# Designing a minibinder for a Bacillus phage minor head protein

A lone histidine, set in a loop, stands out in this largely helical and hydrophobic site on a Bacillus phage minor head protein. All structures and binding outcomes below are computed, not measured.

Target sequence: NGFISKDDSETLESILAFFNNDLFTSDEFAELFGKETAVFLTLTVTQLAEKIMNSIDADIPFKVLSERTEEWIESWSQELAQLMKLNTHTAIEQTLKEGIKEGRSIQEIELELKDLPEFSRKRARVTAVTEVLTASSVAQHESYVQSPAVTGKKWKHSGGKKNQSRESHVQLDGTIIPLDDEFEIPGSGERCMFPRDTQLTPKERVNCHCAVGPVVDPVILGLSAEEKEEIREAVLKGGE

Starting minibinder, 75 residues: MDDDSSLKKLIVSLIVFLFFKYFADMFDDEDDIEDLDDEQREQLRFAREILQNWAKKDSDPFRDRFGNPFGESSH

Each variant is made from the baseline, the best design so far, and compared with it. Mutated residues belong to the binder, and their contact partners belong to the target.

## The loops around target His209

In p.Leu36Lys/p.Gln40Leu, the original loop leucine lies against target Leu133 and His209, while Gln40 in helix 3 hydrogen-bonds to Ser158 and the backbone of His209 and Cys210. The predicted effect is negative. No reliable pose emerges, perhaps because leucine cannot supply those hydrogen bonds and lysine brings charge to a nonpolar contact.

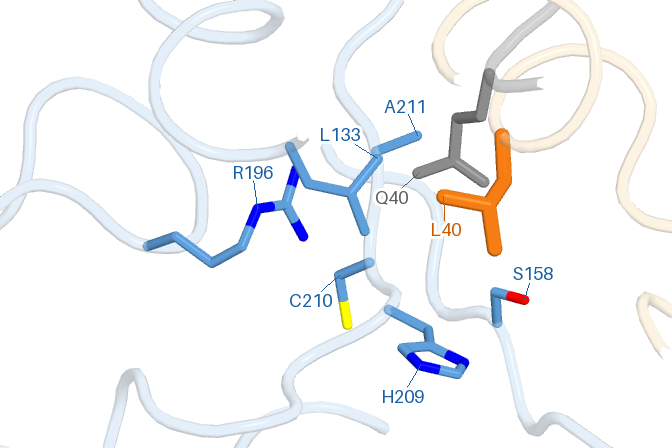
The p.Gln40Leu site near target Ser158, His209 and Cys210, with the old side chain gray, the new one orange and target residues blue. Here and below, any dashes link polar atoms that lie close in one sampled model; some don't hold up in repeat predictions, and the text doesn't count them.

The variant p.Ser13Tyr/p.Lys21Asp/p.Asp37Ser/p.Gln40Val changes the same glutamine, a serine grazing target Glu36, and the salt bridges from Lys21 to Glu110 and Asp37 to Lys156. It scores below the baseline. Its placement is uncertain, but aspartate would plausibly repel Glu110, and valine's side chain cannot hydrogen-bond.

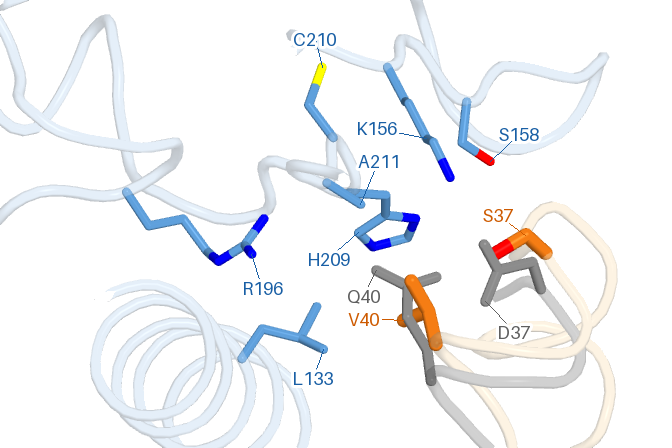
The p.Gln40Val/p.Asp37Ser sites with target Lys156, Ser158 and His209.

## The helical face under binder helices 1 and 3

Before p.Phe19Ile/p.Phe46Val, the helix 1 phenylalanine touches target Thr127, and the helix 3 one touches Gln47, Leu48 and Lys51. The pair is computed to be favorable and becomes the baseline. In a shifted pose, Ile19 meets target Phe29, Phe33 and Ile92, while Val46 keeps Leu48 and Lys51. Smaller branched side chains may let the helices settle against this hydrophobic surface, though neither mutation can be credited alone.

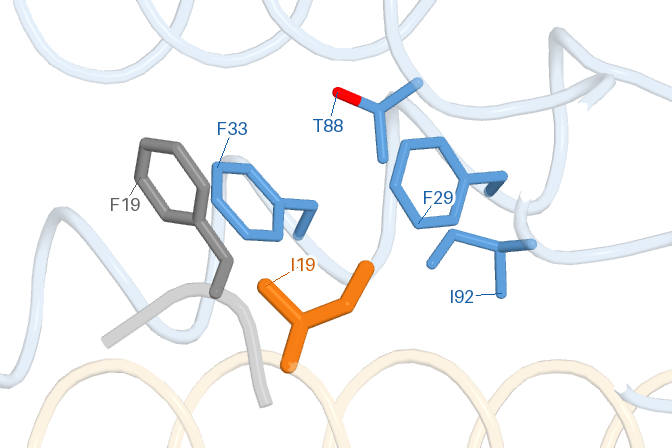
The p.Phe19Ile site among target Phe29, Phe33 and Ile92, with the old binder laid onto the new pose.

In p.Lys8Met/p.Ser13Leu/p.Glu39Val/p.Ile50Gln, the outgoing Lys8 pairs with target Glu28, Ser13 brushes Leu32, and Glu39 hydrogen-bonds to Gln140. Binder Ile50 nestles among Phe40, Leu43, Thr44 and Gln47. The variant scores far below the baseline and has no dependable pose. Losing polar partners while putting an amide into a largely nonpolar patch may explain this.

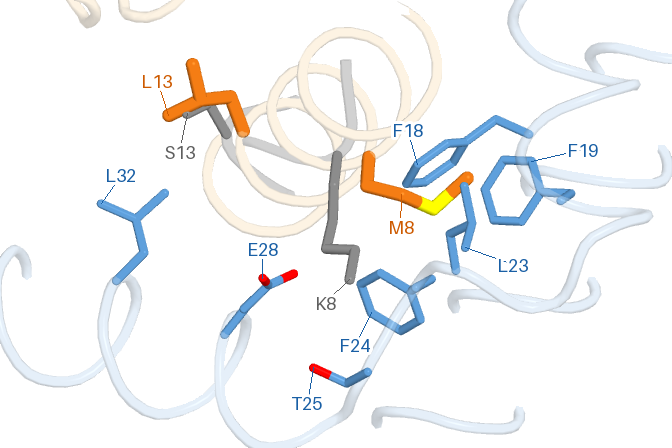
The p.Lys8Met/p.Ser13Leu sites near target Leu23, Glu28 and Leu32, with the variant laid onto the earlier pose.

The pair p.Leu14Asp/p.Phe66Lys replaces a helix 1 leucine skimming target Ile106 and a loop phenylalanine resting on Ile4, Thr11 and Ile15. Its predicted effect is strongly negative. Neither new residue holds a contact, and binder Ile15 loses target Phe24 and Leu96. Charges probably suit these nonpolar neighbors poorly.

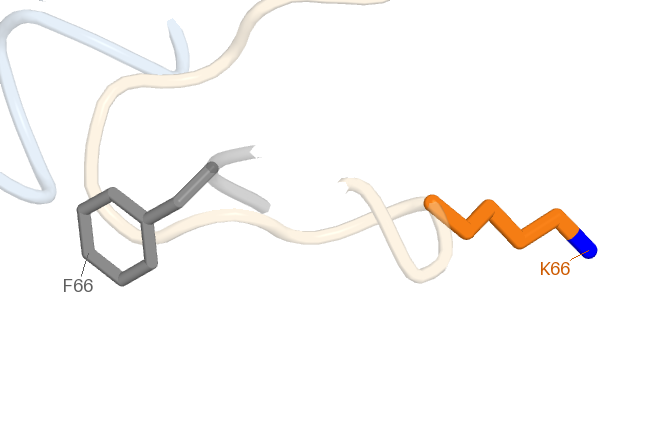
The p.Phe66Lys site, with the old binder laid onto the new pose and no target residue close enough to draw.

With p.Asp25His/p.Ile50Tyr, the binder exchanges an aspartate paired with target Lys114 and the isoleucine beside Phe40. This underperforms in silico. His25 only grazes Glu110, and Tyr50 finds no steady partner, suggesting that the ring does not fit where isoleucine does.

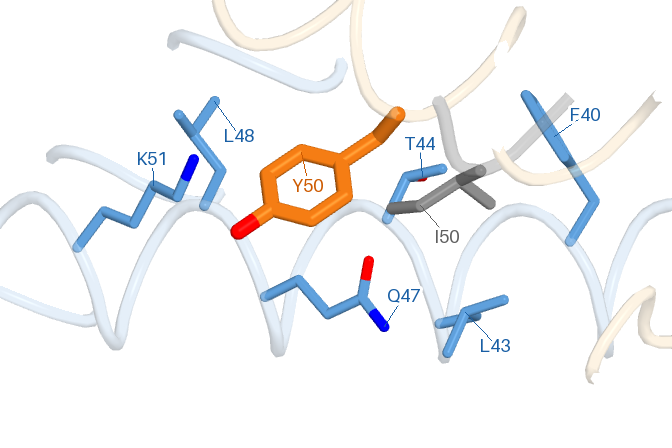
The p.Ile50Tyr site with target Phe40, Leu43, Thr44 and Gln47.

Besides that isoleucine, p.Asp4Glu/p.Leu36Met/p.Ile50Leu/p.Phe66Tyr alters Asp4 at the edge of target Phe18, Leu36 on His209, and Phe66 on Ile4, Thr11 and Ile15. The set is computed to be highly unfavorable. The pose shifts: Glu4 reaches Phe18 and Tyr66 retains Thr11 and Ile15, but Met36 merely brushes Ser158 and Leu50 keeps only Gln47. Shape may matter even where chemistry is conserved.

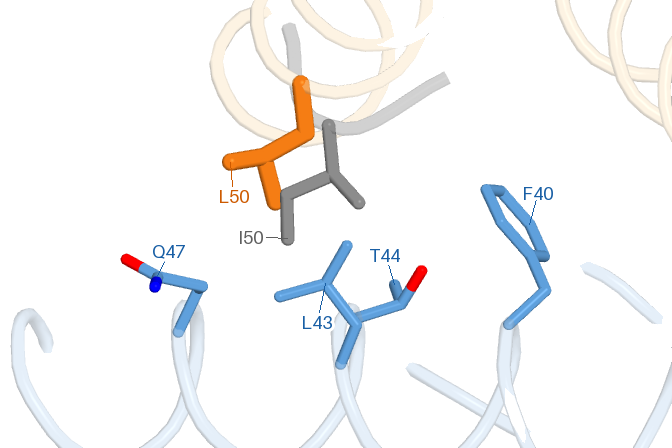
The p.Ile50Leu site with target Phe40, Leu43, Thr44 and Gln47.

The variant p.Leu14His/p.Ile50Met changes the light contact with target Ile106 and the packing around Phe40. It underperforms severely in silico and cannot be placed reliably. A polar ring at binder position 14, a flexible chain at 50, or both could be responsible.

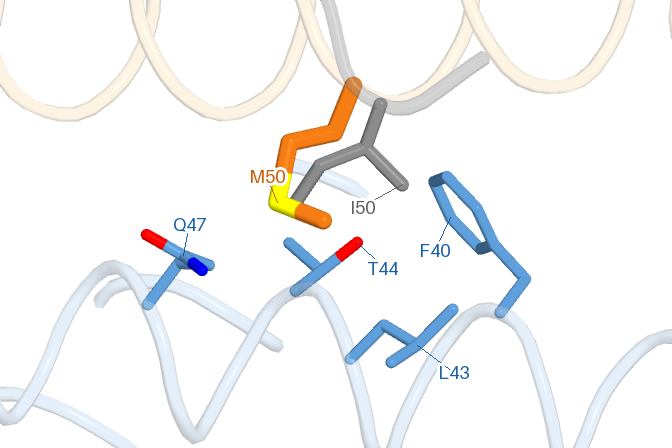
The p.Ile50Met site beside target Phe40, Leu43, Thr44 and Gln47.

## The rim near the target's N-terminus

In p.Asp4Thr/p.Arg65Glu, the original residues only just reach target Phe18 and Asp8, respectively. The result scores below the baseline. Neither replacement has a lasting contact. Glutamate might be repelled by Asp8, but such faint contacts explain little.

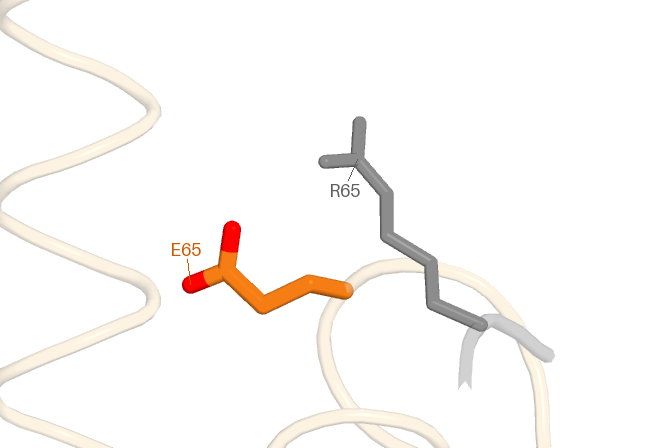
The p.Arg65Glu site, with the old binder laid onto the new pose and no target residue within drawing range.

## Binder helix 1 and its flanks

The mutations p.Ile19Asn/p.Ile50Met replace the isoleucine on target Phe29, Phe33 and Ile92 and the one beside Phe40. The predicted effect is strongly negative, with no trustworthy pose. Burying an amide among hydrophobic residues is probably costly, although methionine may contribute too.

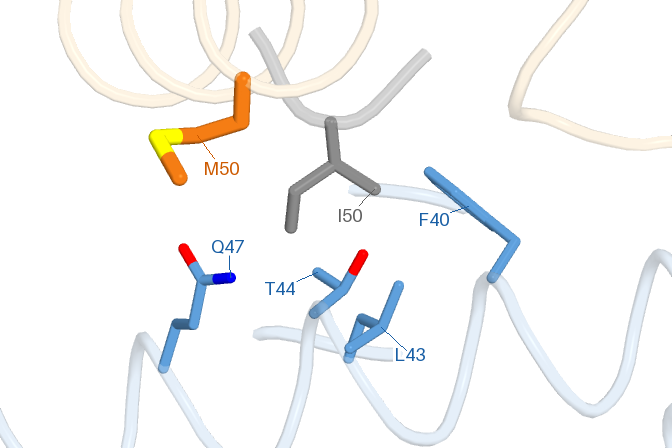
The p.Ile50Met site near target Phe40, Leu43 and Gln47, with the variant laid onto the earlier pose.

Before p.Tyr22Glu/p.Arg65Gln, the tyrosine lies against target Lys114, Phe119 and Ala124 and hydrogen-bonds to the Phe119 backbone, while the arginine skims Asp8. The pair is computed to be unfavorable. Glu22 only brushes Lys114 and Arg121, and Gln65 has no steady partner. Nearby positive charges apparently do not make up for the missing ring.

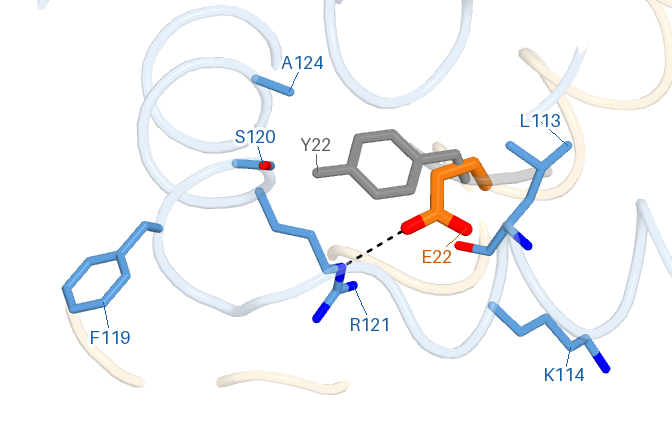
The p.Tyr22Glu site with target Lys114, Phe119, Arg121 and Ala124.

In p.Leu14Met/p.Phe23Tyr/p.Asp29Tyr/p.Asp35Glu, the outgoing Leu14 grazes target Ile106, Phe23 touches Met84, and Asp29 pairs with Arg121. Binder Asp35, in helix 2, contacts Ser158, Gly160 and Asn163. The variant underperforms in silico. Met14 grazes Leu96, Tyr23 keeps Met84, Tyr29 hydrogen-bonds to Arg121, and Glu35 stays on the same loop. The cost may lie in lost salt bridges, both to Arg121 and from binder Asp25 to Lys114.

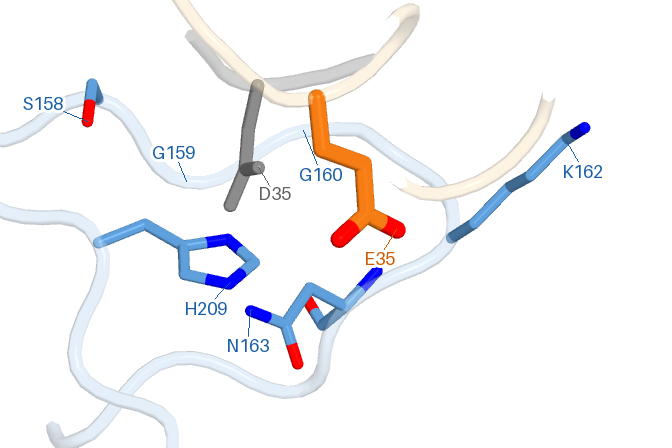
The p.Asp35Glu site with target Ser158, Gly160, Lys162 and Asn163.

The set p.Ile11Phe/p.Phe23Trp/p.Met26Val/p.Asp32Val replaces Ile11 on target Ile15, Phe18 and Phe19, Phe23 on Met84, and Met26 on Arg121, Ala124 and Arg125. Binder Asp32 has no steady partner. This variant scores far above the baseline and takes its place. Phe11 now spans target Ile15, Phe19 and Ile100, while Trp23 reaches Phe33, Phe40 and Ala128. Val26 keeps Arg125, and Val32 brushes Val129. The larger rings plausibly bridge separate target helices, though no single mutation is isolated.

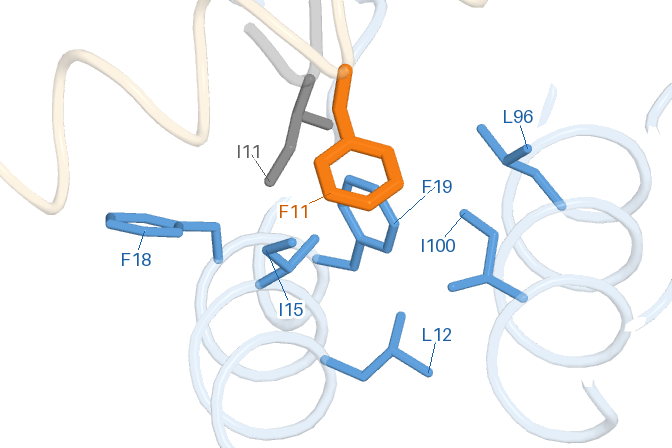
The p.Ile11Phe site among target Ile15, Phe18, Phe19 and Ile100.

In p.Val12Ala/p.Val26Phe/p.Leu44Tyr/p.Gly71His, the original Val12 touches target Phe29 and Leu32, Val26 touches Arg125, Leu44 covers Val132 and Leu133, and Gly71 skims Gln107. The combination is computed to be highly unfavorable. Phe26 adds Arg121 and Ala124, but Ala12 loses Phe29, Tyr44 loses Leu133, and His71 holds nothing. Binder Trp23 also leaves Phe40, so poorer central packing may outweigh the additions.

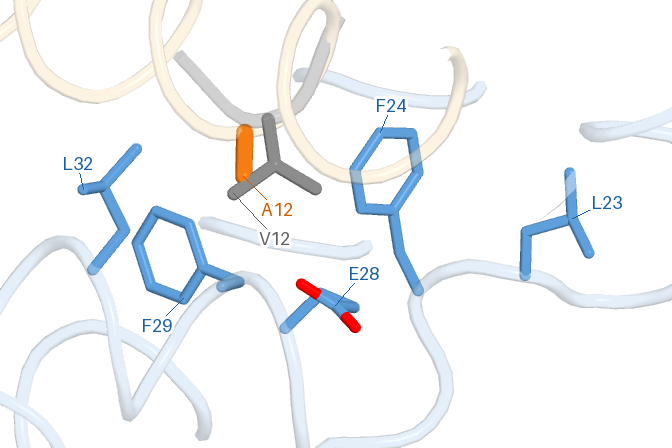
The p.Val12Ala site with target Phe24, Phe29 and Leu32.

The variant p.Leu18Phe/p.Ile19Thr/p.Tyr22Phe/p.Val46Glu changes Leu18 on target Leu113, Ile19 on Phe29, Phe33 and Met84, Tyr22 on Phe119, and Val46 on Leu48 and Lys51. It underperforms by a wide margin in silico. In a shifted pose, Phe18 spreads onto Leu96, Ile109 and Glu110, and Glu46 forms a salt bridge with Lys51. However, Thr19 keeps only Phe33 and Phe22 lacks the hydrogen bond to Phe119, losses that may matter more.

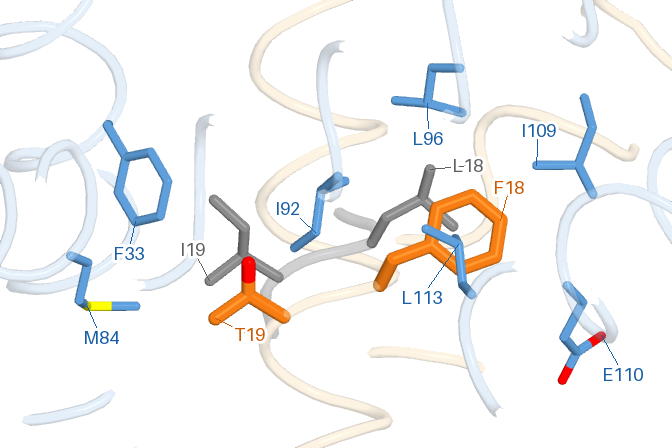
The p.Leu18Phe/p.Ile19Thr sites with target Phe33, Met84, Leu96 and Leu113.

## The surface between target Phe33 and Val132

Before p.Val16Ile/p.Phe20Met/p.Phe27Asn/p.Ala47Met, binder Val16 and Phe20 share target Phe33 and Glu36, Phe27 covers Ala128, Val129 and Val132, and Ala47 sits against Phe40 and Val132. The predicted effect is strongly negative. The binder moves, leaving Ile16 scarcely on Glu36, Met20 and Asn27 without steady partners, and Met47 on Thr44 and Leu48. Lost aromatic packing and crowding at position 47 are both plausible causes.

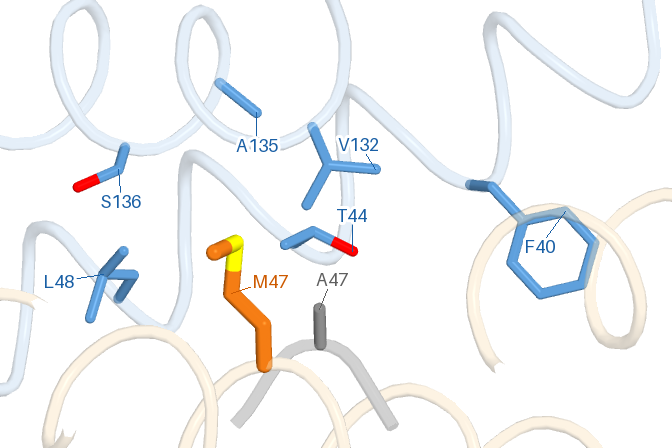
The p.Ala47Met site with target Phe40, Thr44, Leu48 and Val132.

The set p.Val16Tyr/p.Phe20Val/p.Asp35Leu/p.Ala47Trp alters three of those same contacts, along with Asp35, which hydrogen-bonds to the backbone of target Lys161, Lys162 and Asn163. It scores far below the baseline, and no convincing pose results. Leucine cannot reproduce those bonds, and tryptophan probably overfills alanine's space.

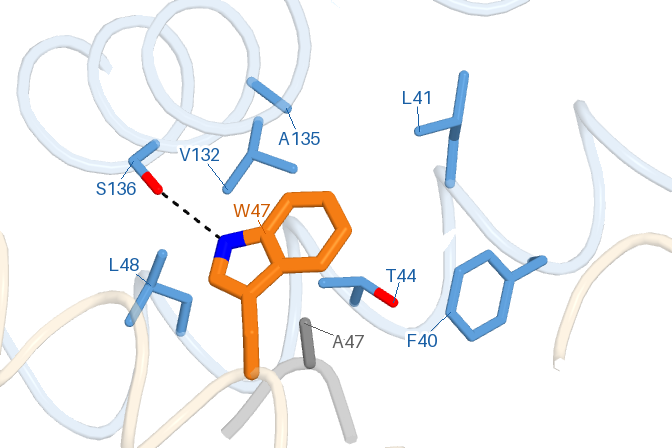
The p.Ala47Trp site with target Phe40, Thr44, Val132 and Ser136.

## The whole interface

The best design carries p.Ile11Phe/p.Phe19Ile/p.Phe23Trp/p.Met26Val/p.Asp32Val/p.Phe46Val and far outperforms the starting binder in silico.

Final sequence: MDDDSSLKKLFVSLIVFLIFKYWADVFDDEDVIEDLDDEQREQLRVAREILQNWAKKDSDPFRDRFGNPFGESSH

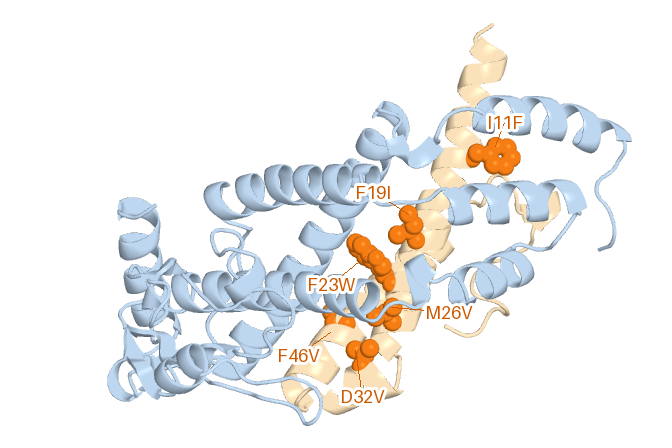
The final complex, with the target pale blue, the binder pale orange and side chains that differ from the start as orange spheres.

Because mutations always come in groups here, preferences at single positions are inferences. On binder helix 1, the predictions favor aromatic rings at 11 and 23 that bridge target helices, and isoleucine at 19 against target Phe29 and Phe33. Binder Val12, Leu14, Phe20 and Phe27 complete this hydrophobic face. On helix 3, they favor compact nonpolar residues: Leu44, Val46, a small Ala47, and Ile50 beside target Phe40.

Around that core, the predictions favor keeping binder Tyr22, Asp35 and Gln40 for hydrogen bonds to the target backbone, and Lys21 and Asp25 for salt bridges to target Glu110 and Lys114. They disfavor polar residues at binder positions 14 and 19, bulk at 47, nonpolar replacements for Asp35 or Gln40, and exchanging Ile50, even for leucine or methionine.